User: What is the target, and where does the binder sit?

Expert: It is a Streptomyces signal peptidase, or possibly one domain of it. The site is a hydrophobic surface of strands and helix, bordered by arginines.

User: The target sequence is: MTEQGREPRARFGVAEVTGPSMVPTLLHGDQLLVDYRASLRVGDVAVLRHPLQQDLLIVKRLAERRDGGWWVLGDNPGADGDSRVFGVVPPELLLGRVRSRFRPLAQDQRSVTGVVSWLVSAVRPVGPDRSLSRRLRAR

The starting 64-residue minibinder is: EEEPEVTLTTIEVEKEGDEIVIIIFIYDIFKEEDGTIVIELTILEIYSSGEIATSEFVFEFPPQ

In silico complex, binder last:
């Protein structure tokens, strides 16, 4: 099979968070730096196509590998629009890893020092859930 | 022409398939006259193959 005329996707892009499913990790209005070529690992936060509505993009945490794909969960315990509802997500629906989030500035962050401090916290990597990692190590 | 208030640069090294890639993130921070904070992000990817790619993004945070 031959693919013609398709431009490669740029490695990095920006997406905006809507809705509460990743609270408190991601809040409504957060802007995300997405890496479309990153390797995906358990604990990462990823952008993916909703398995039952594939024109819809969603953001979830990769909780575990399962059945050749991913079991994905929202970080908000009060939300349930994730694998608990739609099951295992095949790998082809995973689009990219969220590397950073940029959050709207609070009033006290609008000085030069405040912006630098905010930027360091805002661009910290969206990484694996460390509470899960600590439990696995605690034996 | 405007100079940023601050520039922050971070560098990461990754393995991508059989390649090594150096990724440089450059954050230029501006504060505009109306109080808007602007962050320009430049991302430079340098691959062991010799390929280089650049991406640019702008984030604006108006006062309010």
């Amino acid at each position: 099979m031959t693919e013609q005329g398709r431009e490669p996707r740029a490695r990095f892009g920006v997406a905006e968070v809507t809705g509460p499913s990743m609270v408190p990790t991601l809040l409504h209005g957060d802007q995300l730096l997405v890496d479309y070529r990153a390797s995906l690992r358990v604990g990462d936060v990823a952008v993916l196509r909703h398995p039952l509505q594939q024109d819809l993009l969603i953001v979830k945490r990769l909780a575990e590998r399962r059945d050749g794909g991913w079991w994905v969960l929202g970080d908000n315990p009060g939300a349930d629009g994730d694998s608990r509802v739609f099951g295992v997500v095949p790998p082809e629906l995973l689009l990219g890893r969220v590397r950073s989030r940029f959050r709207p500035l609070a009033q006290d962050q609008r000085s030069v020092t405040g912006v630098v401090s905010w930027l360091v916290s805002a661009v910290r990597p969206v990484g694996p859930d460390r509470s899960l990692s600590r439990r696995l190590r605690a034996r | 022409e405007e100079e940023p208030e601050v520039t922050l640069t971070t560098i990461e090294v990754e393995k991508e398939g059989d390649e090594i890639v150096i990724i440089i993130f450059i954050y230029d921070i501006f504060k505009e006259e109306d109080g808007t904070i602007v962050i320009e992000l430049t991302i430079l990817e340098i691959y062991s193959s010799g390929e280089i790619a650049t991406s640019e993004f702008v984030f604006e945070f108006p006062p309010q």

How do they meet?

Expert: Four binder strands cover target residues including Phe12, Leu33, Phe102 and Leu119, while binder glutamates pair with target Arg11 and Arg99. All structures and outcomes here are computed, not measured.

User: Could p.Glu12Asp with p.Ile39Leu cost the binder some grip?

Expert: No, the predicted grip tightens. Binder Asp12 keeps the salt bridge to target Arg99, while residue 39 moves from target Trp118 to Phe102. Leucine's branching may fit better, but neither mutation is tested alone. This becomes the reference, the best design so far, on which the next step builds.

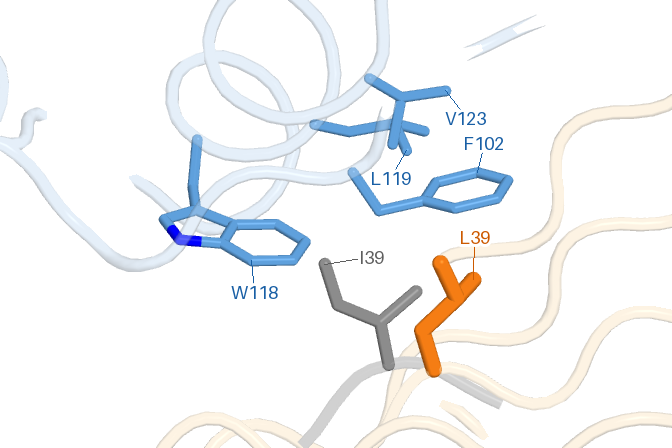
Binder p.Ile39Leu near target Phe102, Trp118 and Leu119, with the old side chain gray, the new orange and target residues blue. Dashes in these pictures mark polar contacts in a single prediction; the description keeps to bonds found in a majority of the models.

User: Would it bind better or worse after p.Glu14Lys and p.Leu39Arg?

Expert: Far worse, by prediction, so the reference stays. No reliable pose emerges. Binder Glu14 pairs with target Arg11 and Arg99, which lysine could repel, and Arg39 would bring charge against target Phe102.

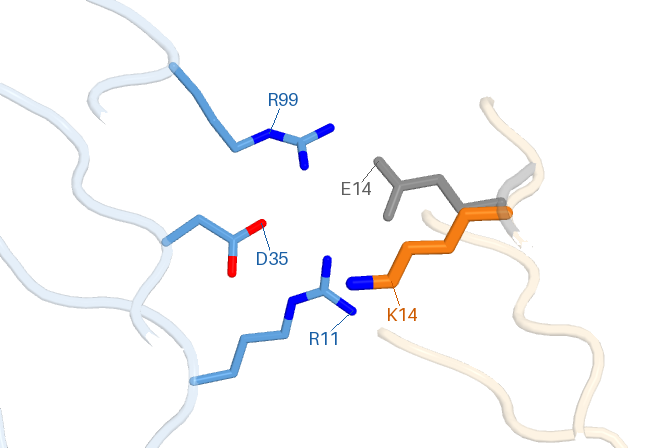
Binder p.Glu14Lys, overlaid on the reference pose, near target Arg11, Asp35 and Arg99.

User: Describe the binding consequence of p.Ile43Phe.

Expert: A steep predicted decline. Either side chain touches target Phe12 and Leu33, but binder Phe25 and Leu41 lose contact with that leucine. The larger ring probably crowds its neighbours.

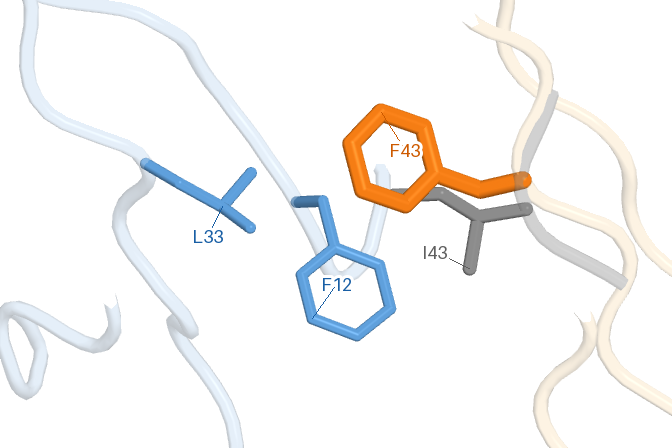
Binder p.Ile43Phe beside target Phe12 and Leu33.

User: Is binding enhanced by p.Phe59Gly?

Expert: No, greatly diminished in the model. Binder Phe59 rests against target Val14, Gln31 and Phe102, whereas glycine makes no lasting contact and may also loosen the strand.

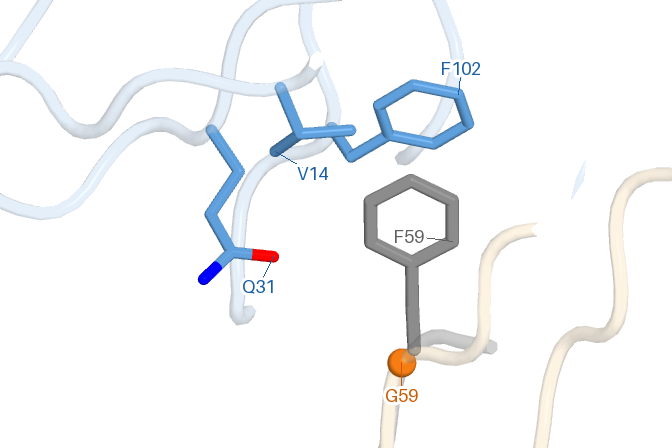
Binder p.Phe59Gly beside target Val14, Gln31 and Phe102.

User: Is p.Glu14Thr with p.Ile23Arg harmful or helpful?

Expert: Very harmful, by prediction, and the binder cannot be placed with confidence. Threonine lacks the charge that pairs with target Arg11 and Arg99, and arginine replaces a hydrophobic partner of target Phe12. Either could be responsible.

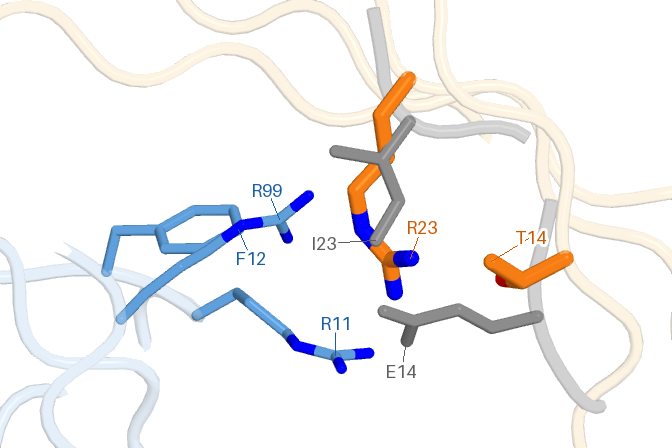
Binder p.Glu14Thr and p.Ile23Arg near target Arg11, Phe12 and Arg99.

User: How does p.Phe57Leu look for binding?

Expert: Promising: predicted binding improves, making this the reference. Leucine keeps the contacts with target Phe12, Gly13 and Val14. Binder Glu45 gains a salt bridge and Tyr47 a hydrogen bond to target Arg11, and binder Ile37 reaches target Arg110, though some contacts go, including binder Ile23 with target Phe12. The smaller side chain may let the sheet settle differently.

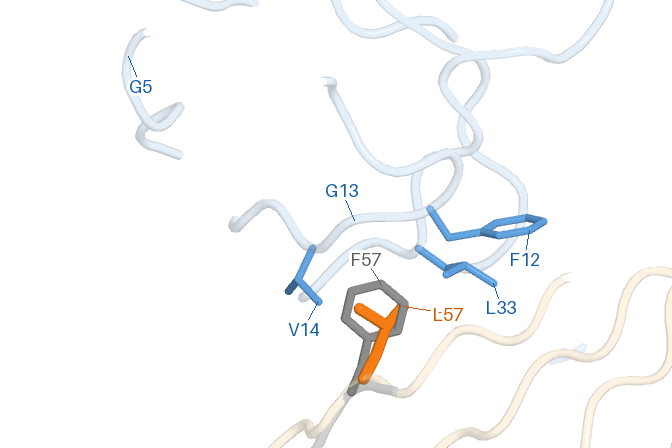
Binder p.Phe57Leu beside target Phe12, Gly13 and Val14.

User: Could p.Thr10Val with p.Phe25Tyr loosen the grip?

Expert: No, the modelled grip tightens, and both carry forward. Binder Thr10 has no stable partner, but valine nestles against target Val123, Arg134 and Leu136. Binder residue 25 trades packing against target Phe12 and Leu33 for a hydrogen bond to Arg99, while binder Asp12 switches from that arginine to target Arg134.

In this reference, the binder's first strand pairs backbone to backbone with the target strand from Leu132 to Arg139. Valine's nonpolar surface may support that pairing, though the two mutations cannot be credited separately.

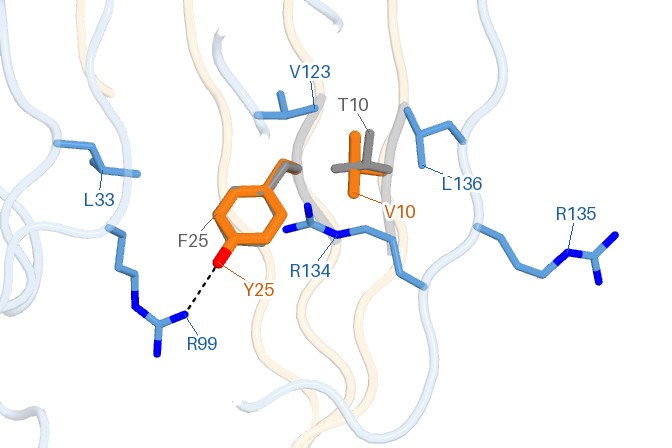
Binder p.Thr10Val and p.Phe25Tyr, with the old binder overlaid on the new pose, near target Arg99, Val123, Arg134 and Leu136.

User: Would binding be better or worse after p.Asp12Ser and p.Val13Gln?

Expert: Much worse, the model suggests. Serine loses the salt bridge to target Arg134, and glutamine loses valine's backbone bonds to target Leu132 and Ser133. Bonds to target Arg137 and Arg139 also vanish, as though the strands unzip.

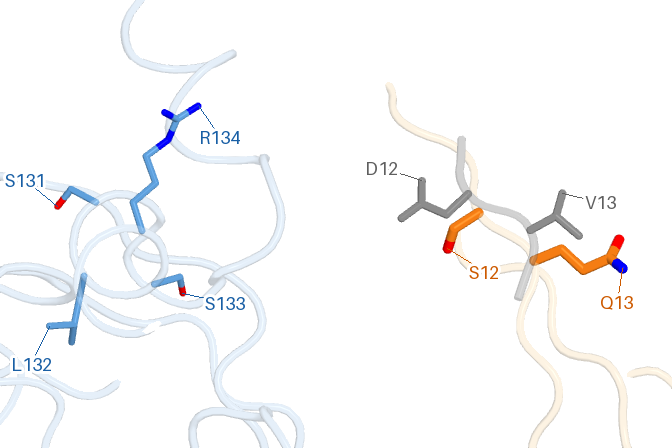
Binder p.Asp12Ser and p.Val13Gln beside target Leu132, Ser133 and Arg134.

User: Sum up p.Thr9Leu with p.Phe59Trp.

Expert: A large predicted decline. Binder residue 9 loses its backbone bond to target Arg137. Tryptophan keeps target Phe102 and hydrogen-bonds to Gln31 but leaves Val14. The pose shifts, and new salt bridges to target Arg97 and Arg99 apparently cannot compensate.

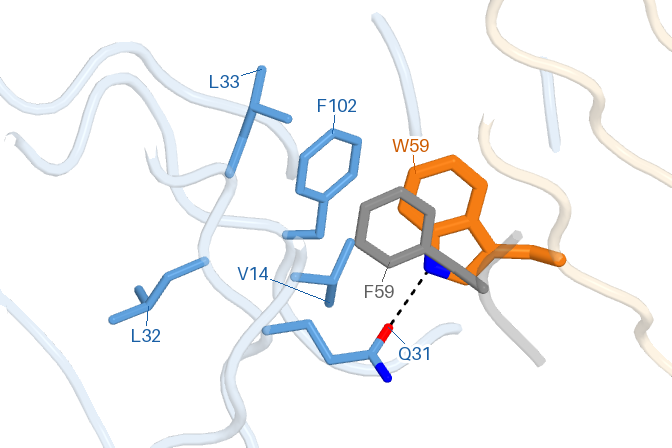
Binder p.Phe59Trp near target Val14, Gln31 and Phe102.

User: Do p.Ile23Val and p.Phe59Tyr enhance binding?

Expert: No, predicted binding is sharply diminished, with no dependable pose. Binder Ile23 only grazes target Arg99, so suspicion falls on the hydroxyl added to the well-packed binder Phe59, though this step cannot separate them.

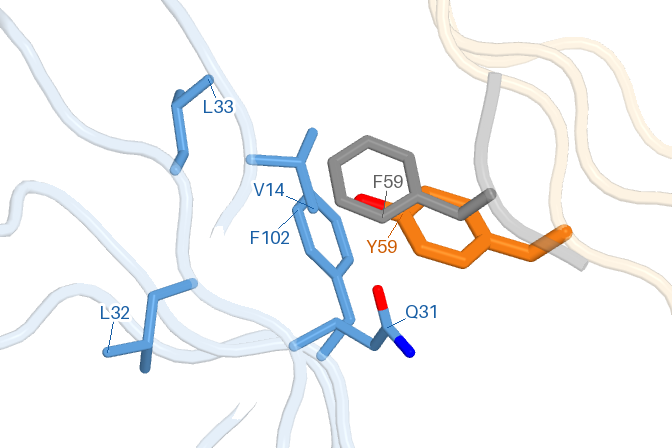
Binder p.Phe59Tyr near target Val14, Gln31 and Phe102.

User: Does p.Val6Tyr with p.Val10Trp harm or help the complex?

Expert: It does great harm in the model. Binder Tyr6 keeps target Val116 and adds Val112, but Trp10 in the binder loses all of valine's packing against target Val123, Arg134 and Leu136. Tryptophan is plausibly too large there.

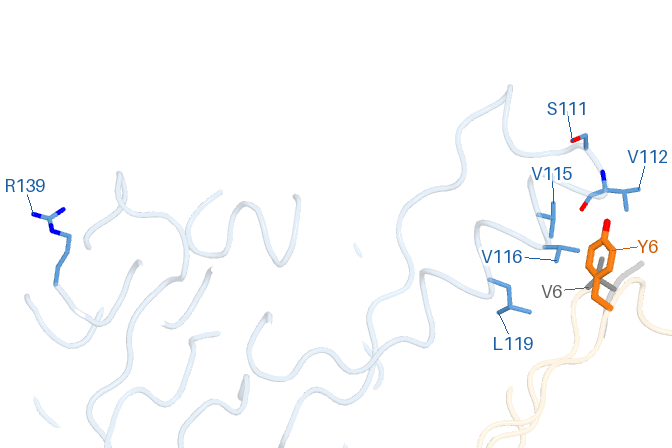
Binder p.Val6Tyr near target Val112 and Val116.

User: How do p.Glu14Gln and p.Phe61Leu look?

Expert: Poor; predicted binding deteriorates greatly, and the pose is uncertain. Glutamine cannot form the salt bridge to target Arg99, and leucine may underfill the ring's place among target Phe102, Leu105 and Trp118.

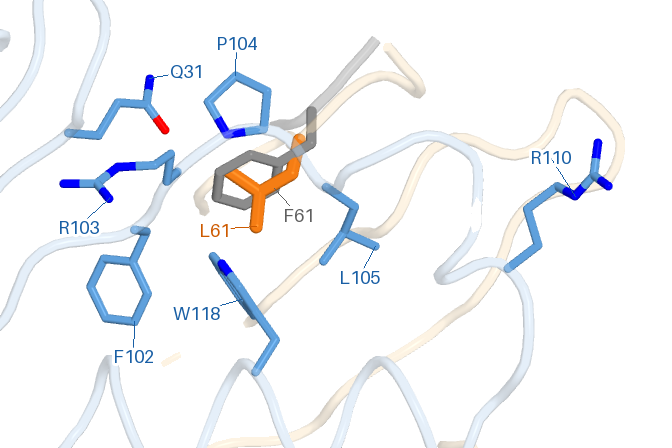
Binder p.Phe61Leu among target Phe102, Leu105 and Trp118.

User: Could p.Asp12Arg with p.Leu57Val cost some grip?

Expert: Yes, the predicted grip loosens greatly. Binder Arg12 loses the salt bridge to target Arg134, which may now repel it, and backbone bonds along the strand disappear. Valine still touches target Phe12 and Val14, exchanging Gly13 for Leu33.

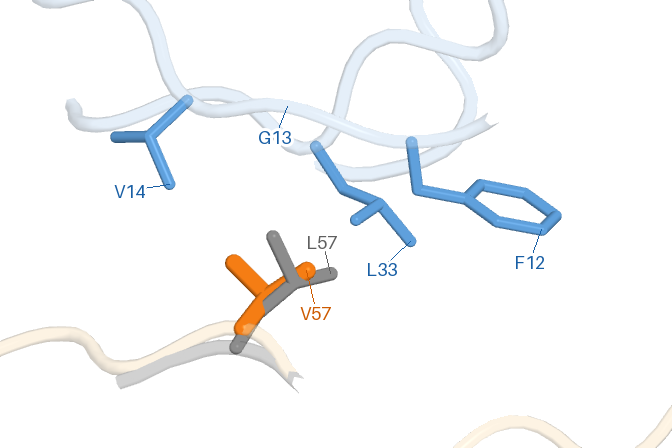
Binder p.Leu57Val beside target Phe12, Gly13, Val14 and Leu33.

User: Is binding better or worse after p.Thr9Tyr?

Expert: Far worse, as modelled. Tyrosine lies against target Arg139, but threonine's backbone bond to target Arg137 goes, as does binder Ile11's to target Arg135. Threonine's beta-branching may help hold the strand in shape for pairing.

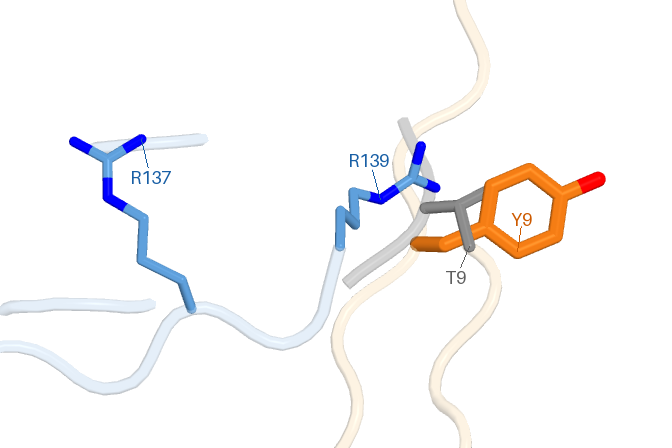
Binder p.Thr9Tyr beside target Arg137 and Arg139.

User: Briefly, what follows from p.Leu39Arg alone?

Expert: A severe predicted decline, without a trustworthy pose. Binder Leu39 sits against target Phe102 and Leu119, where burying a charge is probably costly. This mutation may therefore suffice to explain its earlier result alongside p.Glu14Lys.

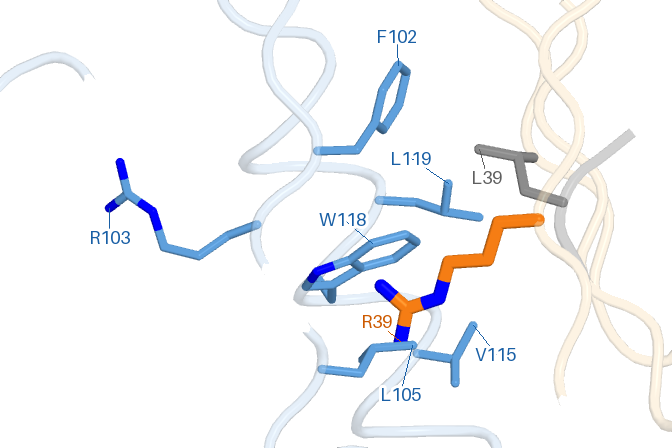
Binder p.Leu39Arg, overlaid on the reference pose, near target Phe102, Trp118 and Leu119.

User: Is binding enhanced by p.Glu45Tyr with p.Leu57Phe?

Expert: No, it is expected to fall steeply. Tyrosine retains contact with target Phe12 but forfeits the salt bridge to Arg11, and the restored phenylalanine touches target Leu33 instead of Gly13. The binder shifts and loses backbone bonds to target Arg137 and Arg139.

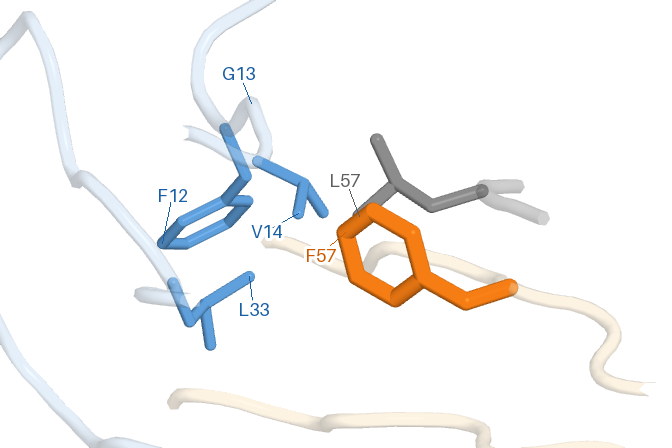
Binder p.Leu57Phe beside target Phe12, Gly13, Val14 and Leu33.

User: Is p.Phe59Tyr alone harmful or helpful?

Expert: Very harmful in the prediction, again leaving no credible pose, so the damage does not require p.Ile23Val. The space by target Val14, Gln31 and Phe102 seems fitted to phenylalanine, with glycine too small and tyrosine and tryptophan too large or polar.

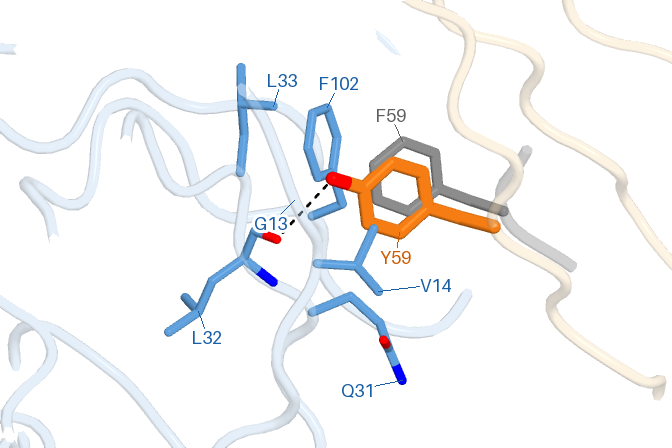
Binder p.Phe59Tyr among target Val14, Gln31, Leu33 and Phe102.

User: How does p.Lys31Met with p.Glu45Val look?

Expert: Poor; computed binding deteriorates sharply. Binder residue 31 only brushes the target either way. Valine keeps target Phe12 but loses the salt bridge to Arg11, as tyrosine does. Backbone bonds to target Arg137 and Arg139 also go, which the local contacts do not explain.

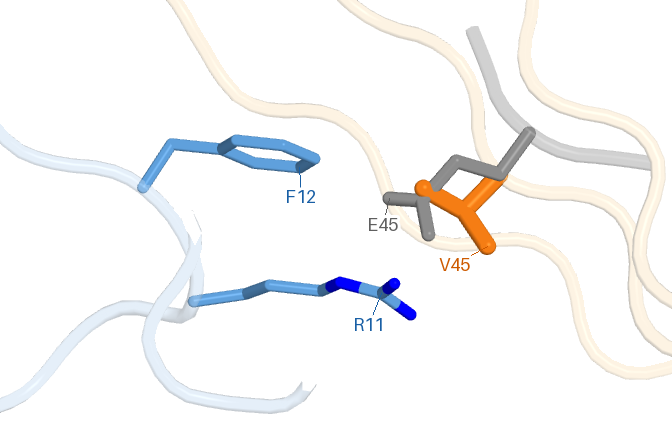
Binder p.Glu45Val beside target Arg11 and Phe12.

User: Which design is best overall?

Expert: The reference carrying p.Thr10Val, p.Glu12Asp, p.Phe25Tyr, p.Ile39Leu and p.Phe57Leu. It is predicted to bind far better than the start, with a confidently modelled interface.

Its sequence is: EEEPEVTLTVIDVEKEGDEIVIIIYIYDIFKEEDGTIVLELTILEIYSSGEIATSELVFEFPPQ

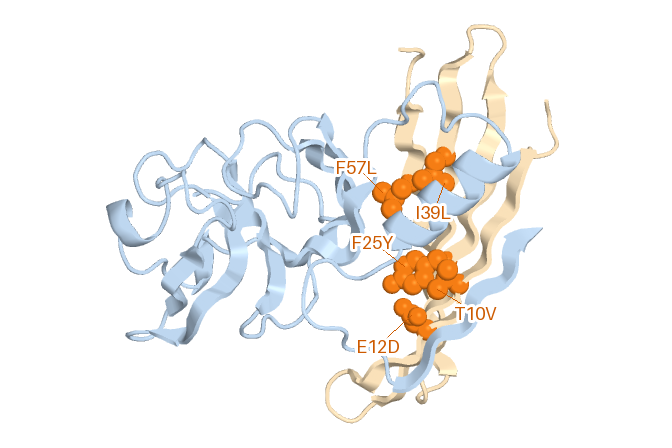
The final complex, with the target pale blue, the binder pale orange and side chains that differ from the start as orange spheres.

User: What does this target want from a binder?

Expert: The predictions favor a closely fitted hydrophobic face: binder Leu39 against target Phe102 and Leu119, Ile43 and Leu57 against target Phe12, and phenylalanine at binder position 59 and probably 61. They also favor an edge strand paired with target Leu132 to Arg139, carrying compact, beta-branched binder residues such as Thr9, Val10 and Val13.

Around that face, they favor binder Asp12, Glu14 and Glu45 opposite target Arg134, Arg99 and Arg11 respectively, plus binder Tyr25 bonding to target Arg99, though this evidence comes from paired mutations. They disfavor removing those acids, burying positive charge, adding bulk at binder positions 9, 10 or 43, and replacing binder Phe59.